# Designing a minibinder against an ACT domain-containing protein

A phenylalanine sits on a strand of this target, an ACT domain-containing protein from Bacillota, with isoleucines on neighbouring strands and polar loops nearby. The starting design, an 83-residue minibinder, lays its first and third helices across this surface.

Target sequence: MSVRQISIFVENQVGLLSEVTSLMSDNGVNLRALSIADTNDFGILRIIVEDVDAAAEILRQNGYIYTITEVLAVTMKDESGGLAEILKVLADANISLEYAYAFLLNKPGVACLIIRVDDNDVAEATLAAAGIKIASQDELF

Starting binder: SNDNLPDSELTPAERRKRRKIKRLFKQAMATLKKLRKEKDEKEKRRLKRRARKLLAEVEAVAGKKNKKIMQYIKFHLEFIEQN

Computed backbone of the complex, before any changes:
């Protein structure tokens, strides 16, 4: 069970993050999480949104270069050791993360870790065998 | 890695390399913007081949150990796959 992440290629210009977030807001698209990876000249803005198809159409209409990536959303207790347990399980299974980022859910004591891996089926089976819960898109909102 | 250093802290060779990478990525981006708008399947295949070739040149200049540049290459290859 995977979540659809939108990745947006941006040139490093002042205001581009605000521009994208305002575009989503102005069109009623609910953002849940955001992550930026950049260099001096370029960046990849990664977002988790409630309505992926609506967001993608808005981005297409506004000329953005974007991709949709299937990622895993791992729920965890927001307490000491929760993240470390997940990372250890993946490391022990020799599963490399391309990247990860976390955000708090609107549920007391619950956080979400977004992870990108090469093989979602293998990672999902590994996490499930360790009793670690994977969330669907709807569960993030 | 020198990816985040300002030009003034790079050697002349490193500055030339950075400029070449930037130029190649801009050409790849221009090609991908055309691909997004293109409806003809033959022209789409031509644009995909050109974009892949430009990205291969970026990889050759930057090297596989440049993790940030490799992430950008992967992103653009994924865009090609999805279009």
């Amino acid at each position: 069970m995977s979540v659809r992440q939108i990745s947006i290629f941006v040139e490093n210009q002042v205001g581009l993050l605000s521009e994208v977030t305002s575009l989503m807001s102005d069109n009623g698209v609910n953002l849940r999480a955001l992550s930026i990876a950049d260099t001096n000249d370029f960046g990849i803005l990664r977002i988790i949104v409630e309505d992926v198809d609506a967001a993608a159409e808005i981005l297409r209409q506004n000329g953005y270069i974007y991709t949709i990536t299937e990622v895993l959303a791992v729920t965890m207790k927001d307490e000491s050791g929760g993240l470390a347990e997940i990372l250890k399980v993946l490391a022990d299974a020799n599963i490399s993360l391309e990247y990860a980022y976390a955000f708090l859910l609107n549920k007391p004591g619950v956080a979400c870790l977004i992870i990108r891996v090469d093989d979602n089926d293998v990672a999902e089976a590994t996490l499930a065998a360790a009793g670690i819960k994977i969330a669907s898109q709807d569960e993030l909102f | 890695s020198n990816d985040n250093l300002p030009d003034s802290e790079l050697t002349p060779a490193e500055r030339r390399k950075r400029r070449k990478i930037k130029r190649l990525f801009k050409q790849a981006m221009a090609t991908l913007k055309k691909l997004r708008k293109e409806k003809d399947e033959k022209e789409k295949r031509r644009l995909k081949r050109r974009a892949r070739k430009l990205l291969a040149e970026v990889e050759a200049v930057a090297g596989k150990k440049n993790k940030k540049i490799m992430q950008y290459i992967k992103f653009h290859l994924e865009f090609i796959e999805q279009n």

Nothing here is measured in a lab: every structure and every outcome comes from computational prediction. Each variant is built on, and compared with, the best design so far, which we call the working design. Substituted positions always belong to the binder.

## 1. Q82->R

The predicted consequence of Q82->R is weakened binding. Near the end of helix 3, the glutamine rests on target T67 and hydrogen-bonds to the backbone of I68. Arginine only grazes target Y66 and I68, and binder K74 loses its packing against target E98. The longer side chain seems a poorer fit to this strand.

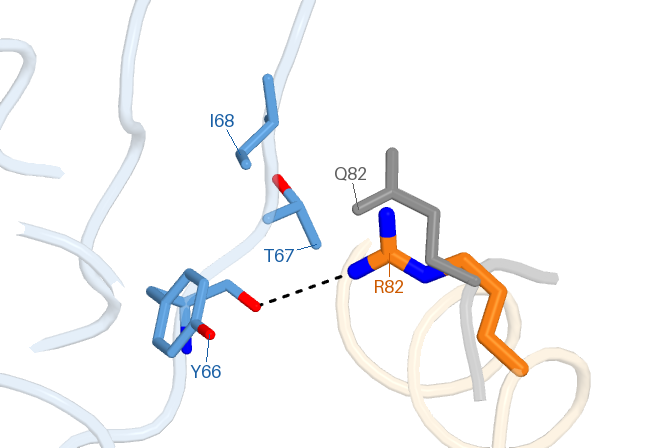
Q82->R beside target Y66, T67 and I68, with the old side chain gray, the new one orange and target residues blue. Dashes in these pictures mark polar contacts in a single prediction; the description keeps to bonds found in a majority of the models.

## 2. F79->P

What the F79->P variant does to predicted binding is reduce it sharply. The helix 3 phenylalanine covers target I65 and T67, whereas the proline variant cannot be placed reliably on the target. Proline lacks a backbone NH, so it probably distorts the helix as well as removing the ring.

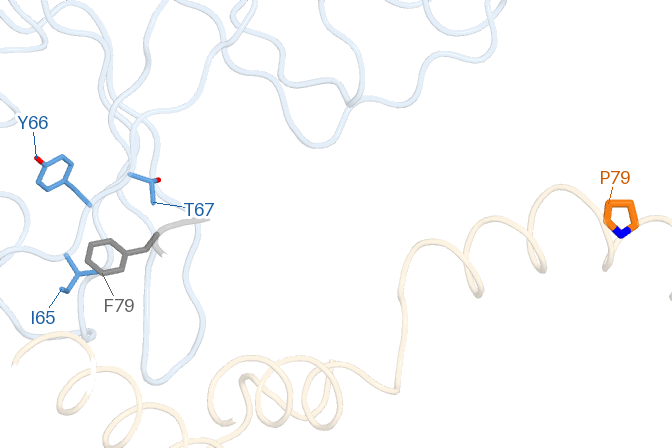
F79->P laid onto the earlier design's pose, near target I65, Y66 and T67.

## 3. M29->Y/F75->N

When M29->Y/F75->N is introduced, predicted binding holds steady. On helix 1, tyrosine keeps the methionine's contacts with target F9 and I65. On helix 3, F75 reaches target S7, I8, F9, I44 and I65 through T67, while asparagine retains only F9 and I44. Either the ring is dispensable or the tyrosine compensates, and the pair is not kept.

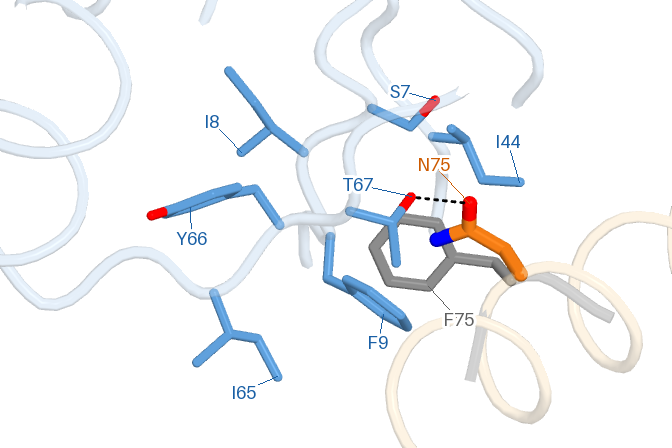
F75->N among target S7, F9, I44, I65 and T67.

## 4. R18->T

Against the target, the R18->T variant is predicted to perform worse than the working design. The helix 1 arginine only brushes target N40 and D41, and threonine makes no lasting contact. Binder F79 also slips off target T67. Such light contact hardly explains the loss, though a positive charge near D41 may help.

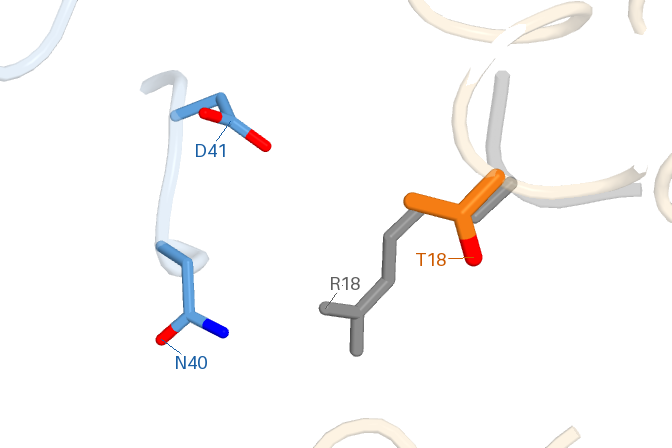
R18->T near target N40 and D41.

## 5. L5->A/R18->L

Predicted binding after L5->A/R18->L is weaker. L5, in the binder's N-terminal loop, makes a backbone hydrogen bond to target N40, and neither new residue stays in touch with the target. The substitutions cannot be separated here, but the result fits a preference for arginine at 18.

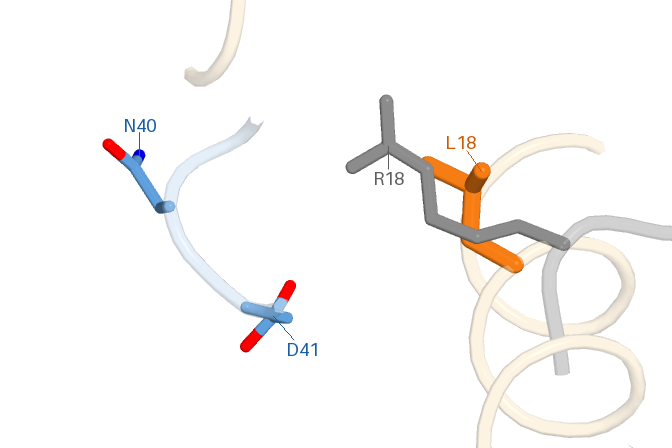
R18->L near target N40 and D41.

## 6. R36->Q

R36->Q is predicted to strengthen binding. On helix 1, the arginine lies against target G63 and hydrogen-bonds to the backbone of Y64. Glutamine keeps only that bond, which a shorter, neutral side chain can apparently supply well enough. Elsewhere, binder Q71 meets target I44 and binder K68 loses its bond to the D38 backbone, so the source of the gain is unclear. This becomes the working design.

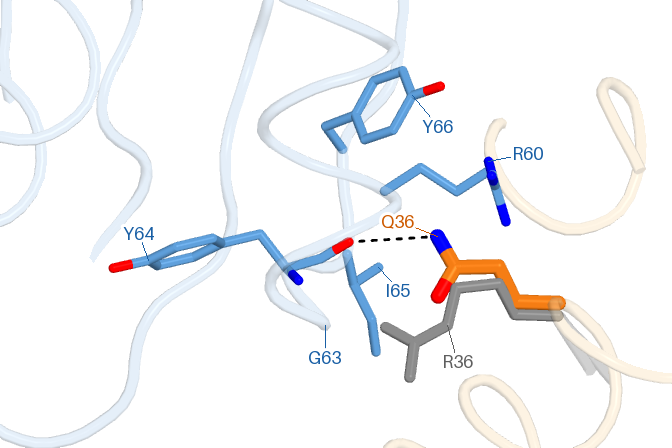
R36->Q beside target R60, G63, Y64, I65 and Y66.

## 7. F75->Y

In the model, what F75->Y does to binding is reduce it. Tyrosine hydrogen-bonds to the backbone of target S7, F9 and I65, but gives up the phenylalanine's packing against I8, I65 and Y66. The added hydroxyl may crowd a confined spot, and its new bonds may not repay the cost of shedding water.

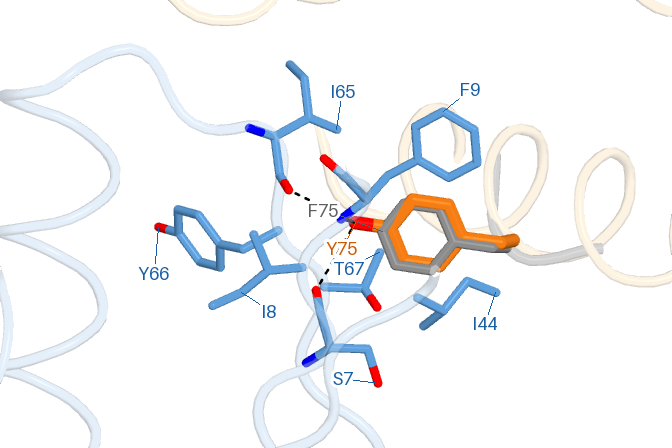
F75->Y among target S7, I8, F9, I44, I65, Y66 and T67.

## 8. F25->M/Y72->M

With F25->M/Y72->M introduced, predicted binding improves. On helix 1, M25 adds target F9 to the old contact with F42. On helix 3, M72 gives up the tyrosine's hydrogen bonds to the backbone of target T39 and F42, yet still lies against F9, T39, F42 and I44. Binder N4 also gains a bond to the target D38 backbone. Flexible nonpolar chains may mould better around the target's rings, though neither substitution can be credited alone. Both are carried forward.

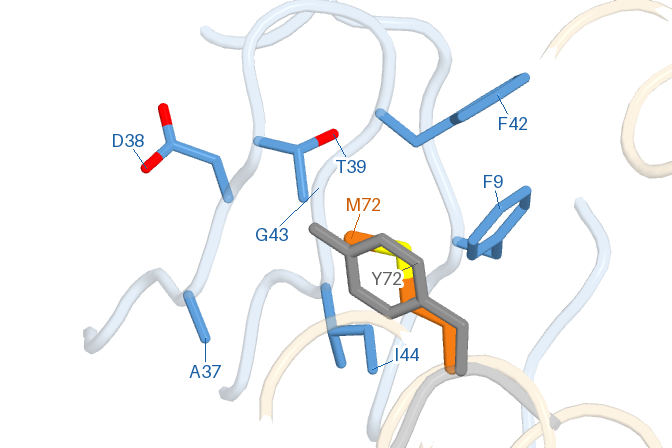
Y72->M against target F9, D38, T39, F42 and I44.

## 9. F75->L

The F75->L variant is predicted to perform better than the working design. Leucine keeps target S7, F9, I44 and T67 and relinquishes I8, I65 and Y66, while binder M29 and L32 now close onto I65. With tyrosine worse and asparagine tolerated in a pair, the position seems not to need a ring, and a compact hydrophobe may let helix 1 settle closer. L75 stays.

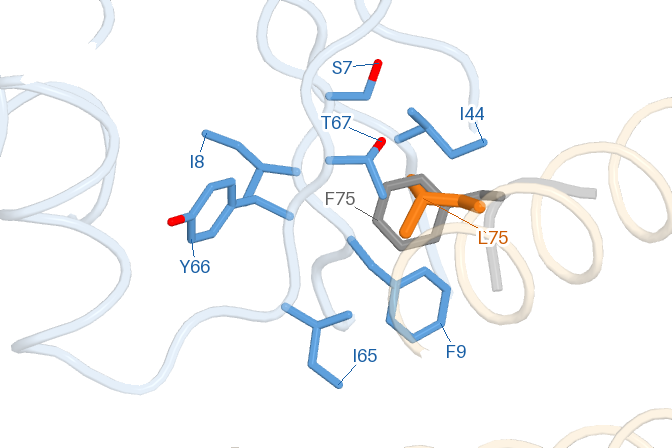
F75->L among target S7, F9, I44, I65 and T67.

## 10. N4->T/I69->N

Binding after N4->T/I69->N is predicted to be much weaker. In the N-terminal loop, threonine loses the asparagine's hydrogen bond to the target D38 backbone. On helix 3, I69 only skims target T39, and asparagine makes no lasting contact. The lost bond may matter, or a polar residue at 69 may unsettle the binder's own packing; the pair leaves this unresolved.

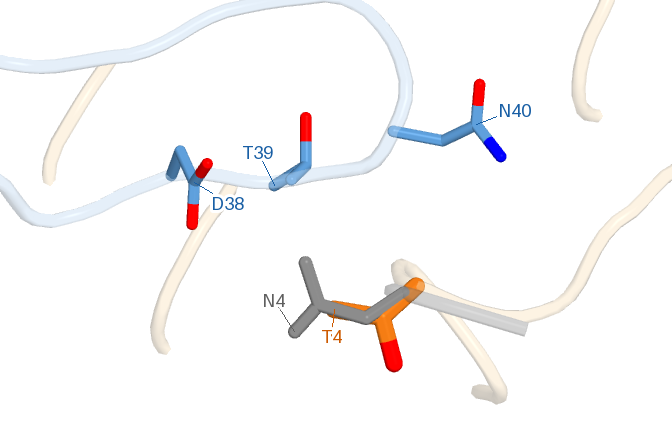
N4->T near target D38, T39 and N40.

## 11. R18->Q/M72->Q

The computed consequence of R18->Q/M72->Q is weakened binding. R18 by now rests against target N40, a contact glutamine loses. Q72 keeps target F9 and I44 and hydrogen-bonds to T39, but leaves F42 and G43. An amide plausibly suits this oily patch less than methionine does, although losing R18 could itself account for the decline.

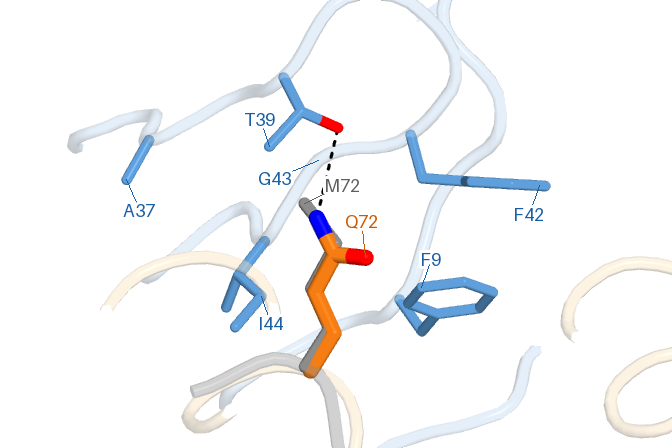
M72->Q among target F9, T39, F42, G43 and I44.

## 12. Q71->N

What Q71->N does to modelled binding is reduce it. The helix 3 glutamine hydrogen-bonds to target R46 and leans on E98. Asparagine offers the same amide on a chain one methylene shorter, and merely brushes I44 and E98. Reach appears to be what matters here.

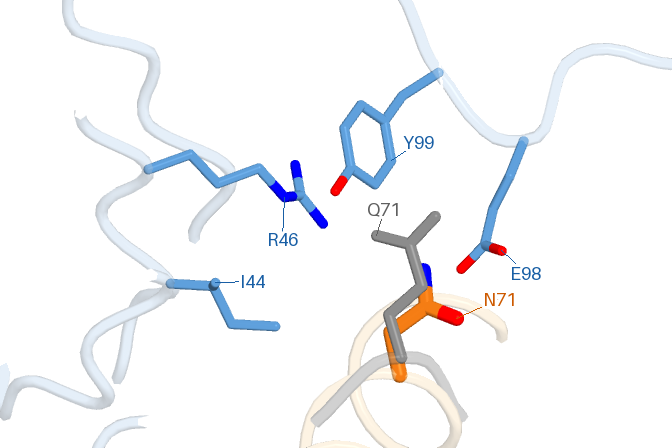
Q71->N near target I44, R46, E98 and Y99.

## 13. D3->N

When D3->N is introduced, predicted binding holds steady. Both residues in this N-terminal loop position touch target T39 and form a main-chain hydrogen bond with N40. Neither interaction needs a charge, which probably explains the indifference. The working design keeps D3.

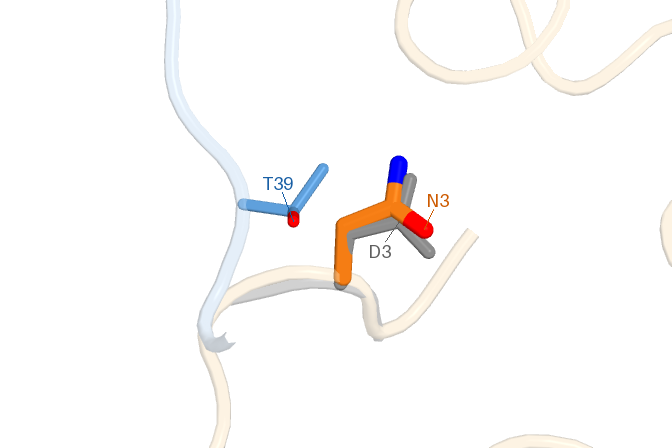
D3->N beside target T39.

## 14. F79->Y

Against the target, the F79->Y variant is predicted to be on par with the working design. Either ring covers target I65, and the hydroxyl finds no target partner. Unlike proline, tyrosine should preserve both the helix and the nonpolar contact. F79 is retained.

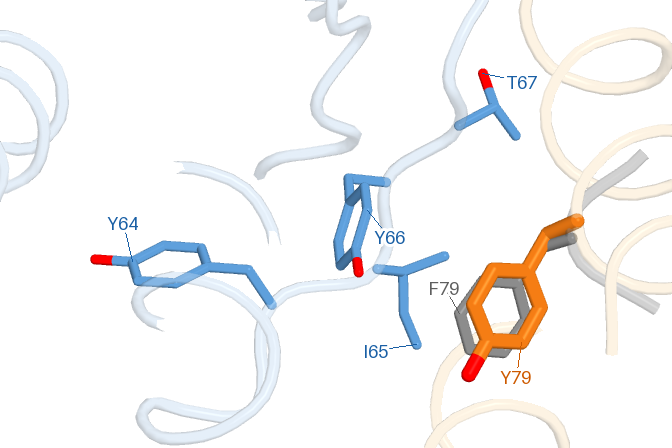
F79->Y near target Y64, I65, Y66 and T67.

## 15. M25->E

Predicted binding after M25->E is weaker. Methionine spans target F9 and F42, whereas glutamate keeps only F9 and brings its charge close to target E11. Binder K22 also loses its packing with F42. Repulsion and poorer cover of the aromatic rings probably both contribute.

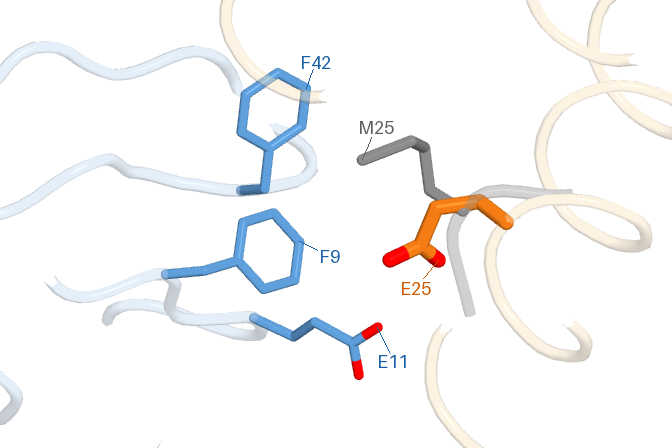
M25->E beside target F9, E11 and F42.

## 16. E78->G

The predicted consequence of E78->G is preserved binding. The helix 3 glutamate touches target T67 and forms a salt bridge with R116, while glycine scarcely reaches T67. Meanwhile binder L75 gains target I8, I65 and Y66. The bridge may be worth little, or the extra packing may offset its loss. E78 remains.

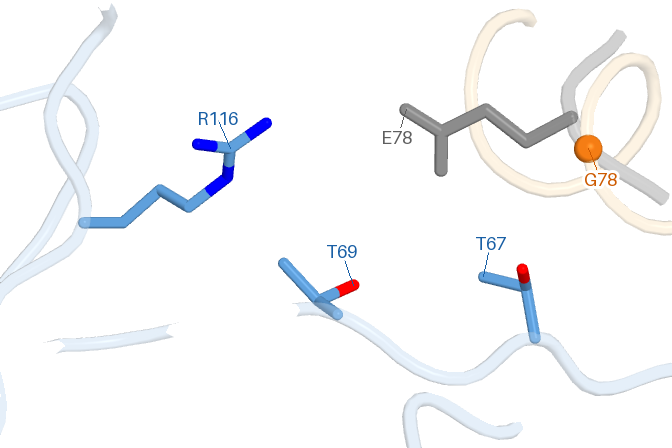
E78->G near target T67, T69 and R116.

## 17. K68->I/H76->L

What the K68->I/H76->L variant does to predicted binding is improve it. Both positions are on helix 3. Isoleucine lies against target D38 and T39 as lysine does, without the hydrogen bond to the D38 backbone, and leucine takes over the histidine's contact with F9. On helix 1, M29 gains target F42, and K33 trades I65 for a bond to the G63 backbone. More nonpolar cover around F9 is a plausible cause, but neither substitution is tested alone. Both join the working design.

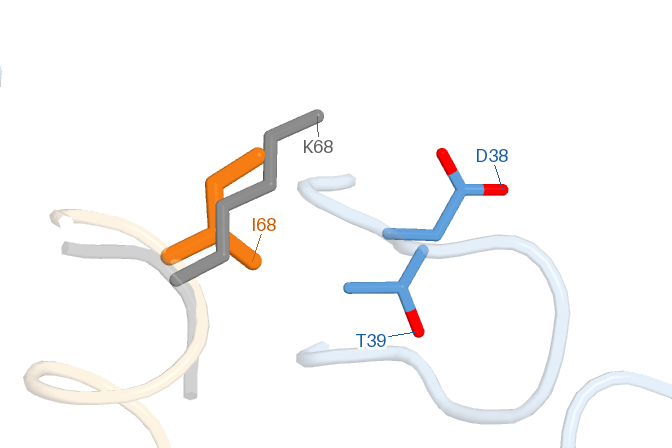
K68->I against target D38 and T39.

## 18. L5->R

When L5->R is introduced, modelled binding holds steady. By this stage the loop leucine only grazes target N40, and arginine does the same, suggesting that this side chain contributes little. L5 is kept.

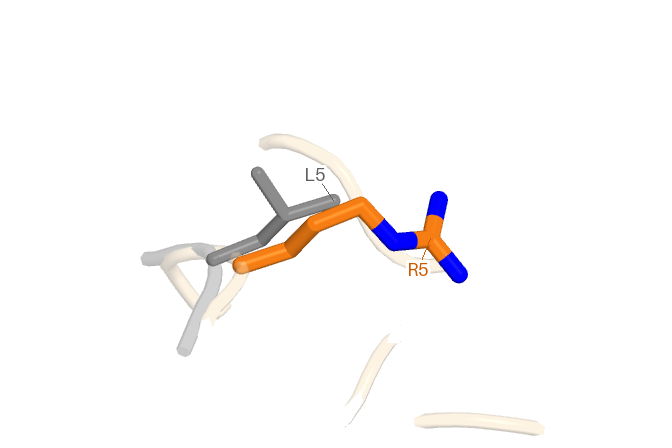
L5->R, with no target residue close enough to be drawn.

## The final design

The best design overall is the one from variant 17, carrying F25->M/R36->Q/K68->I/Y72->M/F75->L/H76->L. Its interface is modelled with confidence, and it is predicted to bind far better than the starting design.

Final binder: SNDNLPDSELTPAERRKRRKIKRLMKQAMATLKKLQKEKDEKEKRRLKRRARKLLAEVEAVAGKKNKIIMQMIKLLLEFIEQN

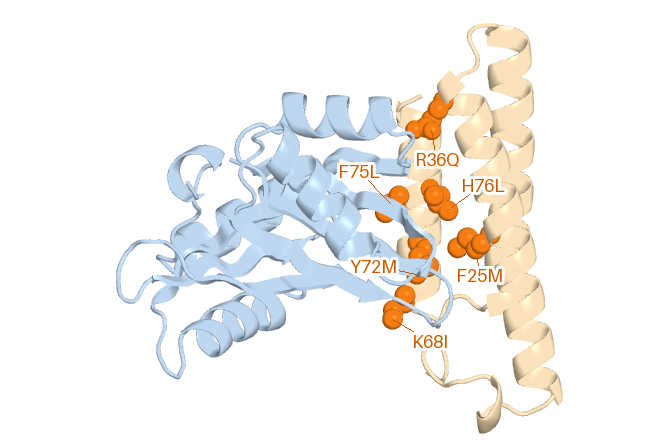
The final complex, with the target pale blue, the binder pale orange and side chains that differ from the start as orange spheres.

## What this target wants

The predictions favor nonpolar, largely aliphatic cover over target F9, F42, I44 and I65. Binder M25, M29, M72, L75 and L76 surround F9, with L32 and an aromatic residue at 79 covering I65, and I68 lying against the D38–T39 segment. Among the gains at these positions, only L75 is established by a single substitution.

At the rim, they favor polar side chains of suitable length: Q36 for the target Y64 backbone, Q71 for R46, Q82 beside T67 and R18 near N40 and D41. N4 and I69 are best kept, since replacing them together is very costly. Binder K22, K26 and K74 pair with target D41, E11 and E98, though none is tested directly. Positions 3, 5 and 78 tolerate the changes tried.

The predictions argue against proline at 79, an acid at 25 beside target E11, tyrosine at 75, a shorter amide at 71 and arginine at 82. Extra hydrogen bonds or a longer list of contacts are no guarantee of better predicted binding on this surface.